A minibinder against a Micrococcales methyltransferase

The starting design is a 65-residue minibinder that lays three β-strands across a helical surface of its target, a methyltransferase type 12 domain-containing protein from Micrococcales.

Target sequence: MGAQTNYAEYTRKMLTLVERGVDFEVDARFIDVLVPRRARILDIGCGIGNAVAALRSRGHQAFGIDPTPELFLAATALHDASWFRQINAGALFDPKLSEAGLPERFDVVLASGNVPEFLTETELQIVFDFARQRLTNFGSLVIGTSSAAPHGTAYLDELAQSHGLHVQQRFSDWHLNPFTPESPWSVSVYTVKNLRGPFEAPDGIFVLPA

Starting binder: MKFLAVLFTKSGGKWSADAIPVDSNEALEKVKKRFEEDKKKAEEKGLSDIEMELIVLKRSSSSSN

The two are predicted to dock like this:
Amino acid sequence: MGAQTNYAEYTRKMLTLVERGVDFEVDARFIDVLVPRRARILDIGCGIGNAVAALRSRGHQAFGIDPTPELFLAATALHDASWFRQINAGALFDPKLSEAGLPERFDVVLASGNVPEFLTETELQIVFDFARQRLTNFGSLVIGTSSAAPHGTAYLDELAQSHGLHVQQRFSDWHLNPFTPESPWSVSVYTVKNLRGPFEAPDGIFVLPA
Amino acid sequence: MKFLAVLFTKSGGKWSADAIPVDSNEALEKVKKRFEEDKKKAEEKGLSDIEMELIVLKRSSSSSN
Repeated sequence: MGAQTNYAEYTRKMLTLVERGVDFEVDARFIDVLVPRRARILDIGCGIGNAVAALRSRGHQAFGIDPTPELFLAATALHDASWFRQINAGALFDPKLSEAGLPERFDVVLASGNVPEFLTETELQIVFDFARQRLTNFGSLVIGTSSAAPHGTAYLDELAQSHGLHVQQRFSDWHLNPFTPESPWSVSVYTVKNLRGPFEAPDGIFVLPA
Repeated sequence: MKFLAVLFTKSGGKWSADAIPVDSNEALEKVKKRFEEDKKKAEEKGLSDIEMELIVLKRSSSSSN
């Protein structure tokens, strides 16, 4: 499925899987592990909003964007409409996005599934630029994509470096399996600083005072 | 809104979608009935290159808890 995929066809396939009860929350669970409670999260290409809703149910301040009219209508009909904006990645710096009550900073920016396959090179550059400018100092840009995507991990790492982001970790899936050159999928964690924390104890590390 | 009904039609090798907000079970049954009637008419006219699907999504109530 390339960058020129018909959105109605994609939406039909996705909604069929949702109707069958397929789990579309695995990326949300991955993100939930990476952050303390009440994190500010932007899901780029959020579809019908399953990941956003899952993160919201865990107390995070999660928002989603998707340009697809059918997906946006579904997301706002299924969930709290205030969590979503109908906008493509190319408009991430649109003042209307800022003015629409979204946080100035994010602890995570997520682009998962086949979303990186739908983005042009220019849109990917905008995503990396947005992440560099709008992530907190210890925040993460998380990209999940297939090896069949037109932009492999080497290209994404080059974009990250040119935008002042560092690849901190890479996995072969959302279940933290190791990445290898033969992996058919990658989950890449890019950071502004070369670490995701620090977090205050006991968050992540339980330490009793002496 | 209680449901979202999405009608998918494939014609000439291309899918299109039409989303219909539905506020009640009664309204949903009317949408389903109309869909079946339209699908049957297409089949009776021998429009074998037309595919039609209806997908119904229910609004989750868990976000209100």

The binder's Val6, Phe8, Ile55 and Leu57 gather around target Leu15. On one side, binder Trp15 covers target Ala8, Glu9 and Arg12, and binder Glu53 forms a salt bridge with that arginine. On the other, binder Leu4, Ala19 and Arg59 meet target Ala74, Leu73 and Leu78, respectively.

All structures here are computer models, and the effects on binding are predicted from them, not measured. Each candidate makes one or more swaps in the template, the best binder so far.

When E44D/R59K is modeled, the complex is stabilized, and this candidate becomes the template. Binder Lys59 rests against target Leu78 much as arginine did, while position 44, on a binder helix, makes no lasting contact with either side chain. Binder Met1 also reaches target Leu78 now, but the contacts do not clearly explain the gain.

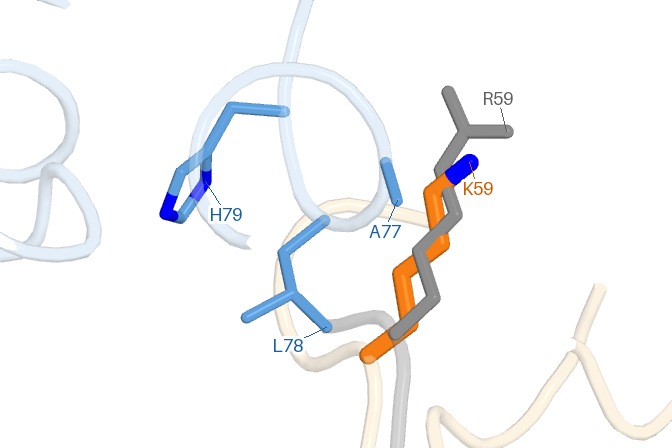
R59K beside target Ala77, Leu78 and His79, with the old side chain gray, the new one orange and target residues blue. Here and below, any dashes link polar atoms that lie close in one sampled model; the text follows the consensus of the predictions, so the two can differ.

With M1L/I55L installed, the binder is predicted to be inferior, so the template stays. Binder Ile55 spans target Leu15, Thr16 and Glu19, whereas leucine keeps only Leu15, and binder position 1 loses target Leu78. Isoleucine's β-branched shape may suit the strand better, though either swap could be responsible.

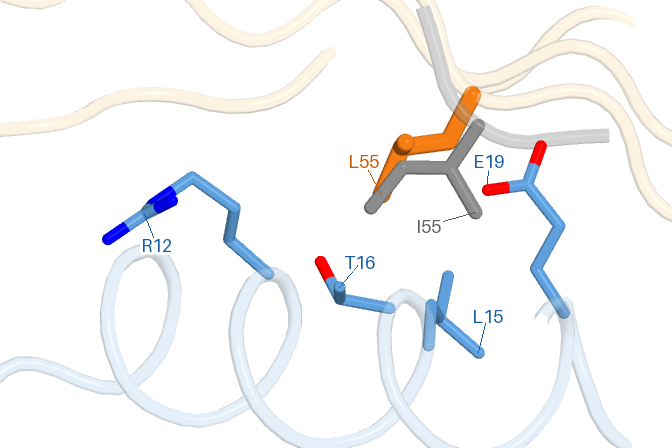
I55L with target Arg12, Leu15, Thr16 and Glu19.

E53Y sharply lowers predicted affinity and is dropped. Binder Glu53 pairs with target Arg12, despite the like charge of target Glu19 nearby. With tyrosine there is no reliable bound arrangement to inspect, but the ring may be too bulky for this spot.

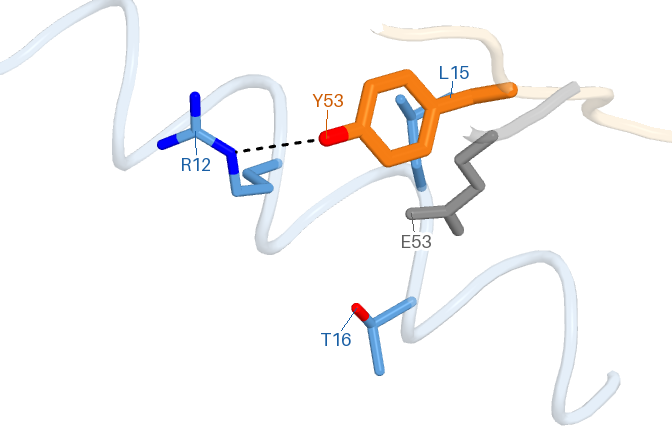
E53Y with target Arg12, Leu15 and Thr16.

Modeling V6F gives a more stable complex, and the swap is kept. Binder Val6 reached only target Leu15, while phenylalanine also extends to target Glu70 and Ala74. The ring probably fills space between the two helices, outweighing the contacts lost between binder Met1 and target Leu78 and between binder Ala19 and target Leu73.

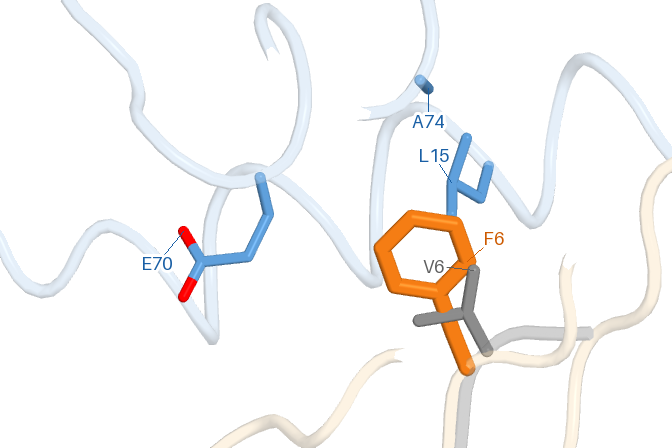
V6F with target Leu15, Glu70 and Ala74.

With W15R/E53Y, we expect a far inferior binder, and neither swap is kept. The template's Trp15 lies over target Ala8, Glu9 and Arg12, with a backbone hydrogen bond to target Asn6, but the candidate cannot be placed with confidence. An arginine might repel target Arg12, although E53Y alone was already enough for such a loss.

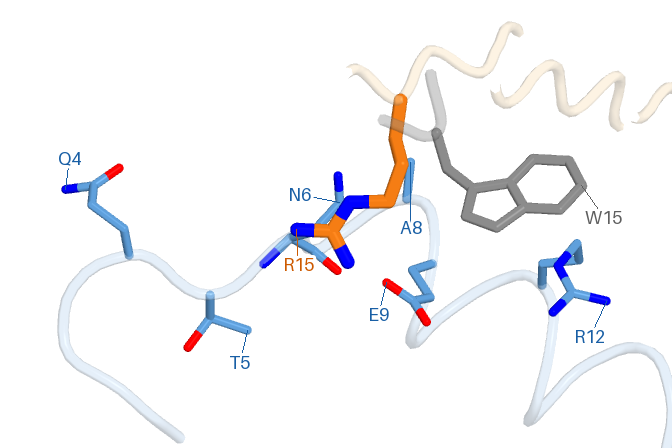
W15R laid onto the earlier design's pose, with target Asn6, Ala8, Glu9 and Arg12.

F6H/S62L greatly lowers computed affinity, leaving the template unchanged. No convincing docked structure emerges. Binder Ser62 sits in a loop with no persistent target contact, so the likelier cause is polar histidine replacing the phenyl ring between target Leu15 and Ala74.

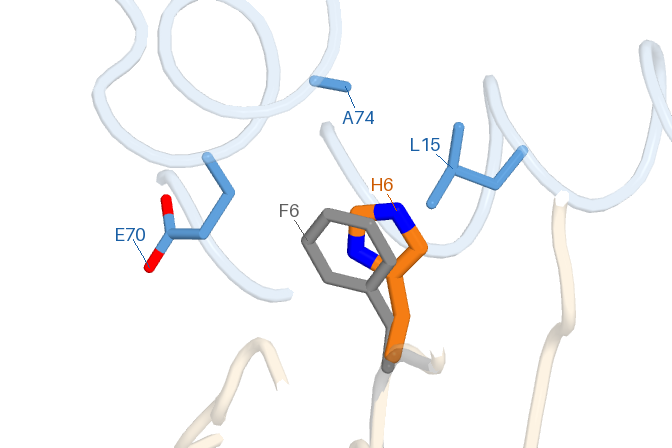
F6H laid onto the earlier design's pose, with target Leu15, Glu70 and Ala74.

When E53D is modeled, the complex is essentially unaffected, and the template retains glutamate. The shorter aspartate preserves the salt bridge to target Arg12 but no longer lies along its side chain, suggesting that this packing adds little.

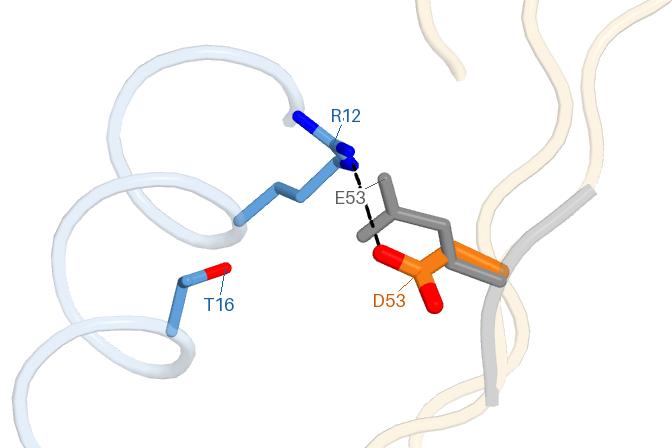
E53D with target Arg12 and Thr16.

With A17M/A19V/I20L installed, the binder is predicted to be superior, and all three swaps carry forward. Binder Met17 keeps alanine's contacts with target Ala8 and Glu70 and adds target Thr11 and Leu71. Binder Val19 settles against target Glu70 and Leu73, where alanine only grazed the latter, while position 20 stays out of the interface. Nearby, binder Phe6 trades target Glu70 for Ile48, and binder Leu4 and Phe8 gain target Leu78 and Ala8, respectively. Fuller hydrophobic packing along the second strand plausibly explains the gain, though no single swap can be credited.

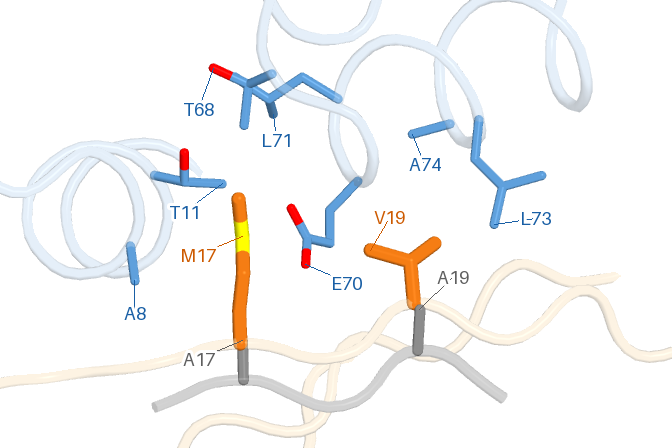
A17M and A19V with target Ala8, Thr11, Glu70, Leu71 and Leu73.

V56L/L57A cuts predicted affinity steeply and is set aside. Binder Leu57 pressed against target Leu15, which alanine merely brushes, and position 56 loses its faint touch on target Glu19. The binder shifts, gaining a backbone hydrogen bond between its Ser60 and target Leu78, while its Leu4 leaves target Ala74 and its Phe6 leaves target Ile48. Removing hydrophobic bulk at 57 may be what unseats it.

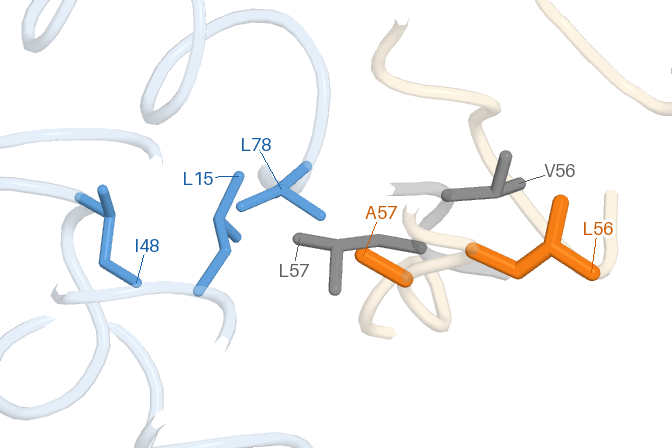
V56L and L57A with target Leu15, Ile48 and Leu78.

Modeling M17F/E53R/L57T strongly destabilizes the complex, so the template stands. The candidate has no dependable binding geometry, and each swap is suspect. A rigid ring replaces the flexible methionine near target Thr11 and Glu70, a positive charge replaces the partner of target Arg12, and a small polar residue replaces a leucine against target Leu15.

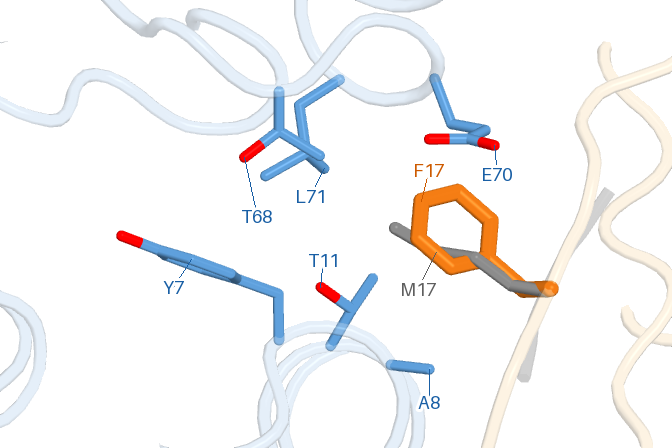
M17F laid onto the earlier design's pose, with target Ala8, Thr11, Glu70 and Leu71.

With N25D, we expect an equivalent binder, and the swap is not adopted. Neither asparagine nor aspartate at this position on the binder's helix holds a contact with the target, so the added charge presumably has little to act on.

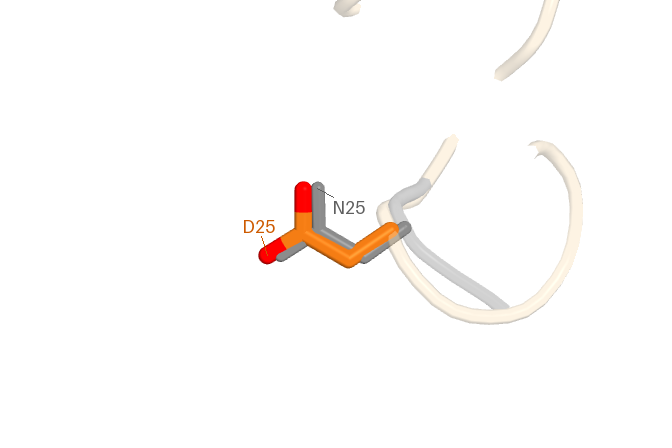
N25D, with no target residue close enough to be drawn.

E53S leaves predicted affinity about the same, and Glu53 stays in the template. Serine gives up the salt bridge and only skims target Arg12, and binder Pro21 loses contact with target Leu73. The bridge therefore looks dispensable, which suggests that tyrosine's trouble was its size more than the missing charge.

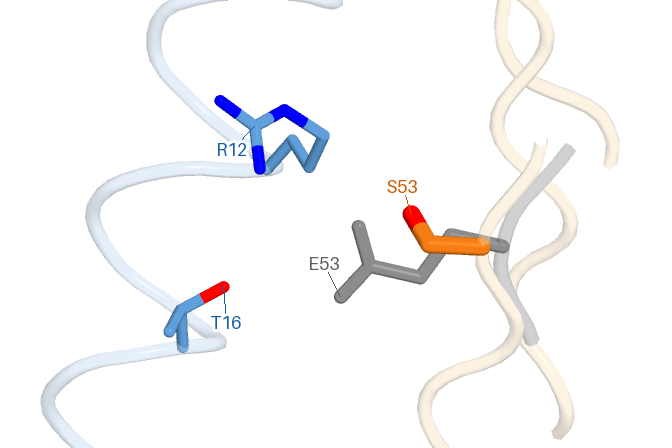
E53S with target Arg12 and Thr16.

When M17F/K59Y is modeled, the complex is severely destabilized, and both swaps are discarded. The binder moves, and its Phe17 meets target Ile48 instead of methionine's partners on both helices. Binder Tyr59 lies against target Leu73 and Ala77, giving up lysine's hydrogen bond to the Ala77 backbone and its contact with target Leu78. Binder Leu57 also leaves target Leu15. Either new ring could be forcing the move.

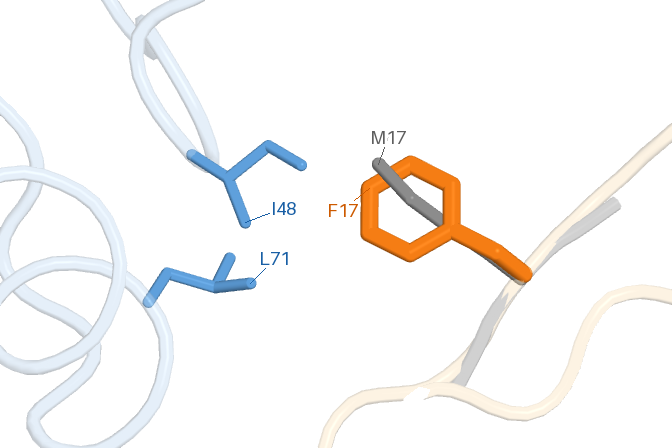
M17F with target Ile48 and Leu71, the old binder laid onto the new pose.

With L4V installed, the binder is predicted to be superior and becomes the template. Valine keeps target Leu78 and exchanges target Ala74 for Ala77. Binder Phe6, Ile55 and Leu57 gain target Leu78, Thr16 and Val18, respectively, while binder Met1, Phe6 and Phe8 lose target Ala77, Ile48 and Ala8. The smaller, strand-favoring side chain seems to let the sheet settle more comfortably on the helices.

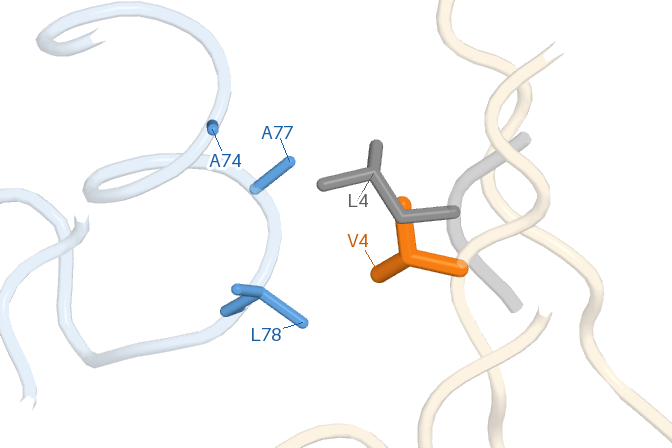
L4V with target Ala74, Ala77 and Leu78.

V4F/L54N drastically lowers computed affinity and is not carried forward. The modeled binder finds no well-defined seat. Phenylalanine may crowd target Ala77 and Leu78 where valine fitted. Binder Leu54 had no stable target contact, but asparagine there could weaken the strand itself.

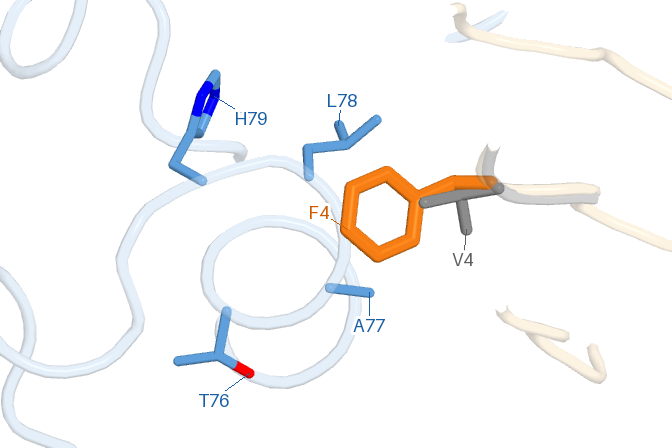
V4F laid onto the earlier design's pose, with target Thr76, Ala77, Leu78 and His79.

Modeling V4L/I55L gives a less stable complex, so the template is retained. Binder Leu4 returns to target Ala74, and binder Leu55 makes only glancing contact with target Leu15, Thr16 and Glu19, where isoleucine sat firmly. Despite some gains elsewhere, binder Phe6 loses target Leu78 and binder Leu57 loses target Val18 and Glu19. Since V4L undoes a favorable swap, the share due to I55L is uncertain.

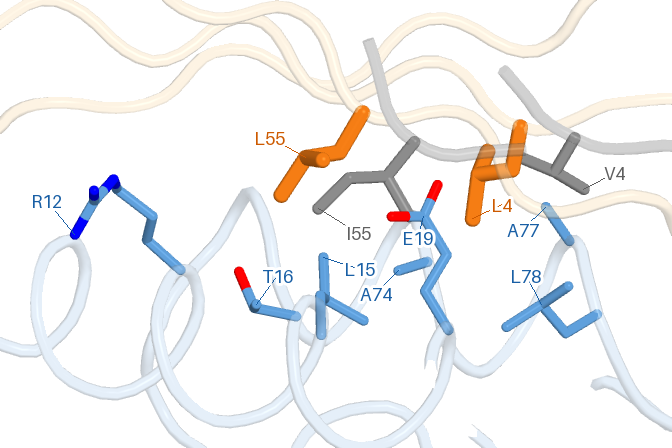
V4L and I55L with target Leu15, Thr16, Glu19, Ala74, Ala77 and Leu78.

The best design overall carries L4V/V6F/A17M/A19V/I20L/E44D/R59K. It is predicted to bind far better than the starting design, and its interface is modeled with confidence.

Final binder: MKFVAFLFTKSGGKWSMDVLPVDSNEALEKVKKRFEEDKKKAEDKGLSDIEMELIVLKKSSSSSN

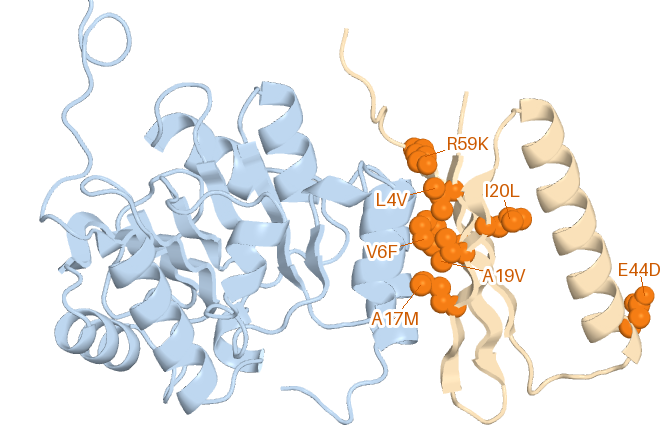
The whole final complex, with the target pale blue, the binder pale orange and the side chains that differ from the start as orange spheres.

Against this target, the predictions favor a hydrophobic sheet face fitted to two helices. The clearest preferences, each isolated by a single swap, are a phenyl ring at binder position 6, spanning target Leu15, Ala74 and Leu78, and a compact valine at 4, beside target Ala77 and Leu78. Flexible Met17 and branched Val19 on the binder, favored as part of a group, cover target Thr11, Glu70 and Leu73.

The binder's aromatic Phe8 and Trp15 flank target Arg12, although Phe8 was never varied and Trp15 never alone. Its aliphatic Ile55 and Leu57 cover the stretch from target Leu15 to Glu19, and its Lys59 and Ser60 hold the edge at target Leu78 and His79 through packing and hydrogen bonds. Binder position 53 does about equally well with glutamate, aspartate or serine, but tyrosine there is strongly disfavored. With less certainty, because these swaps came in combinations, the predictions also argue against aromatic rings at 4, 17 and 59, histidine at 6, arginine at 15 or 53, leucine at 55, and small side chains at 57.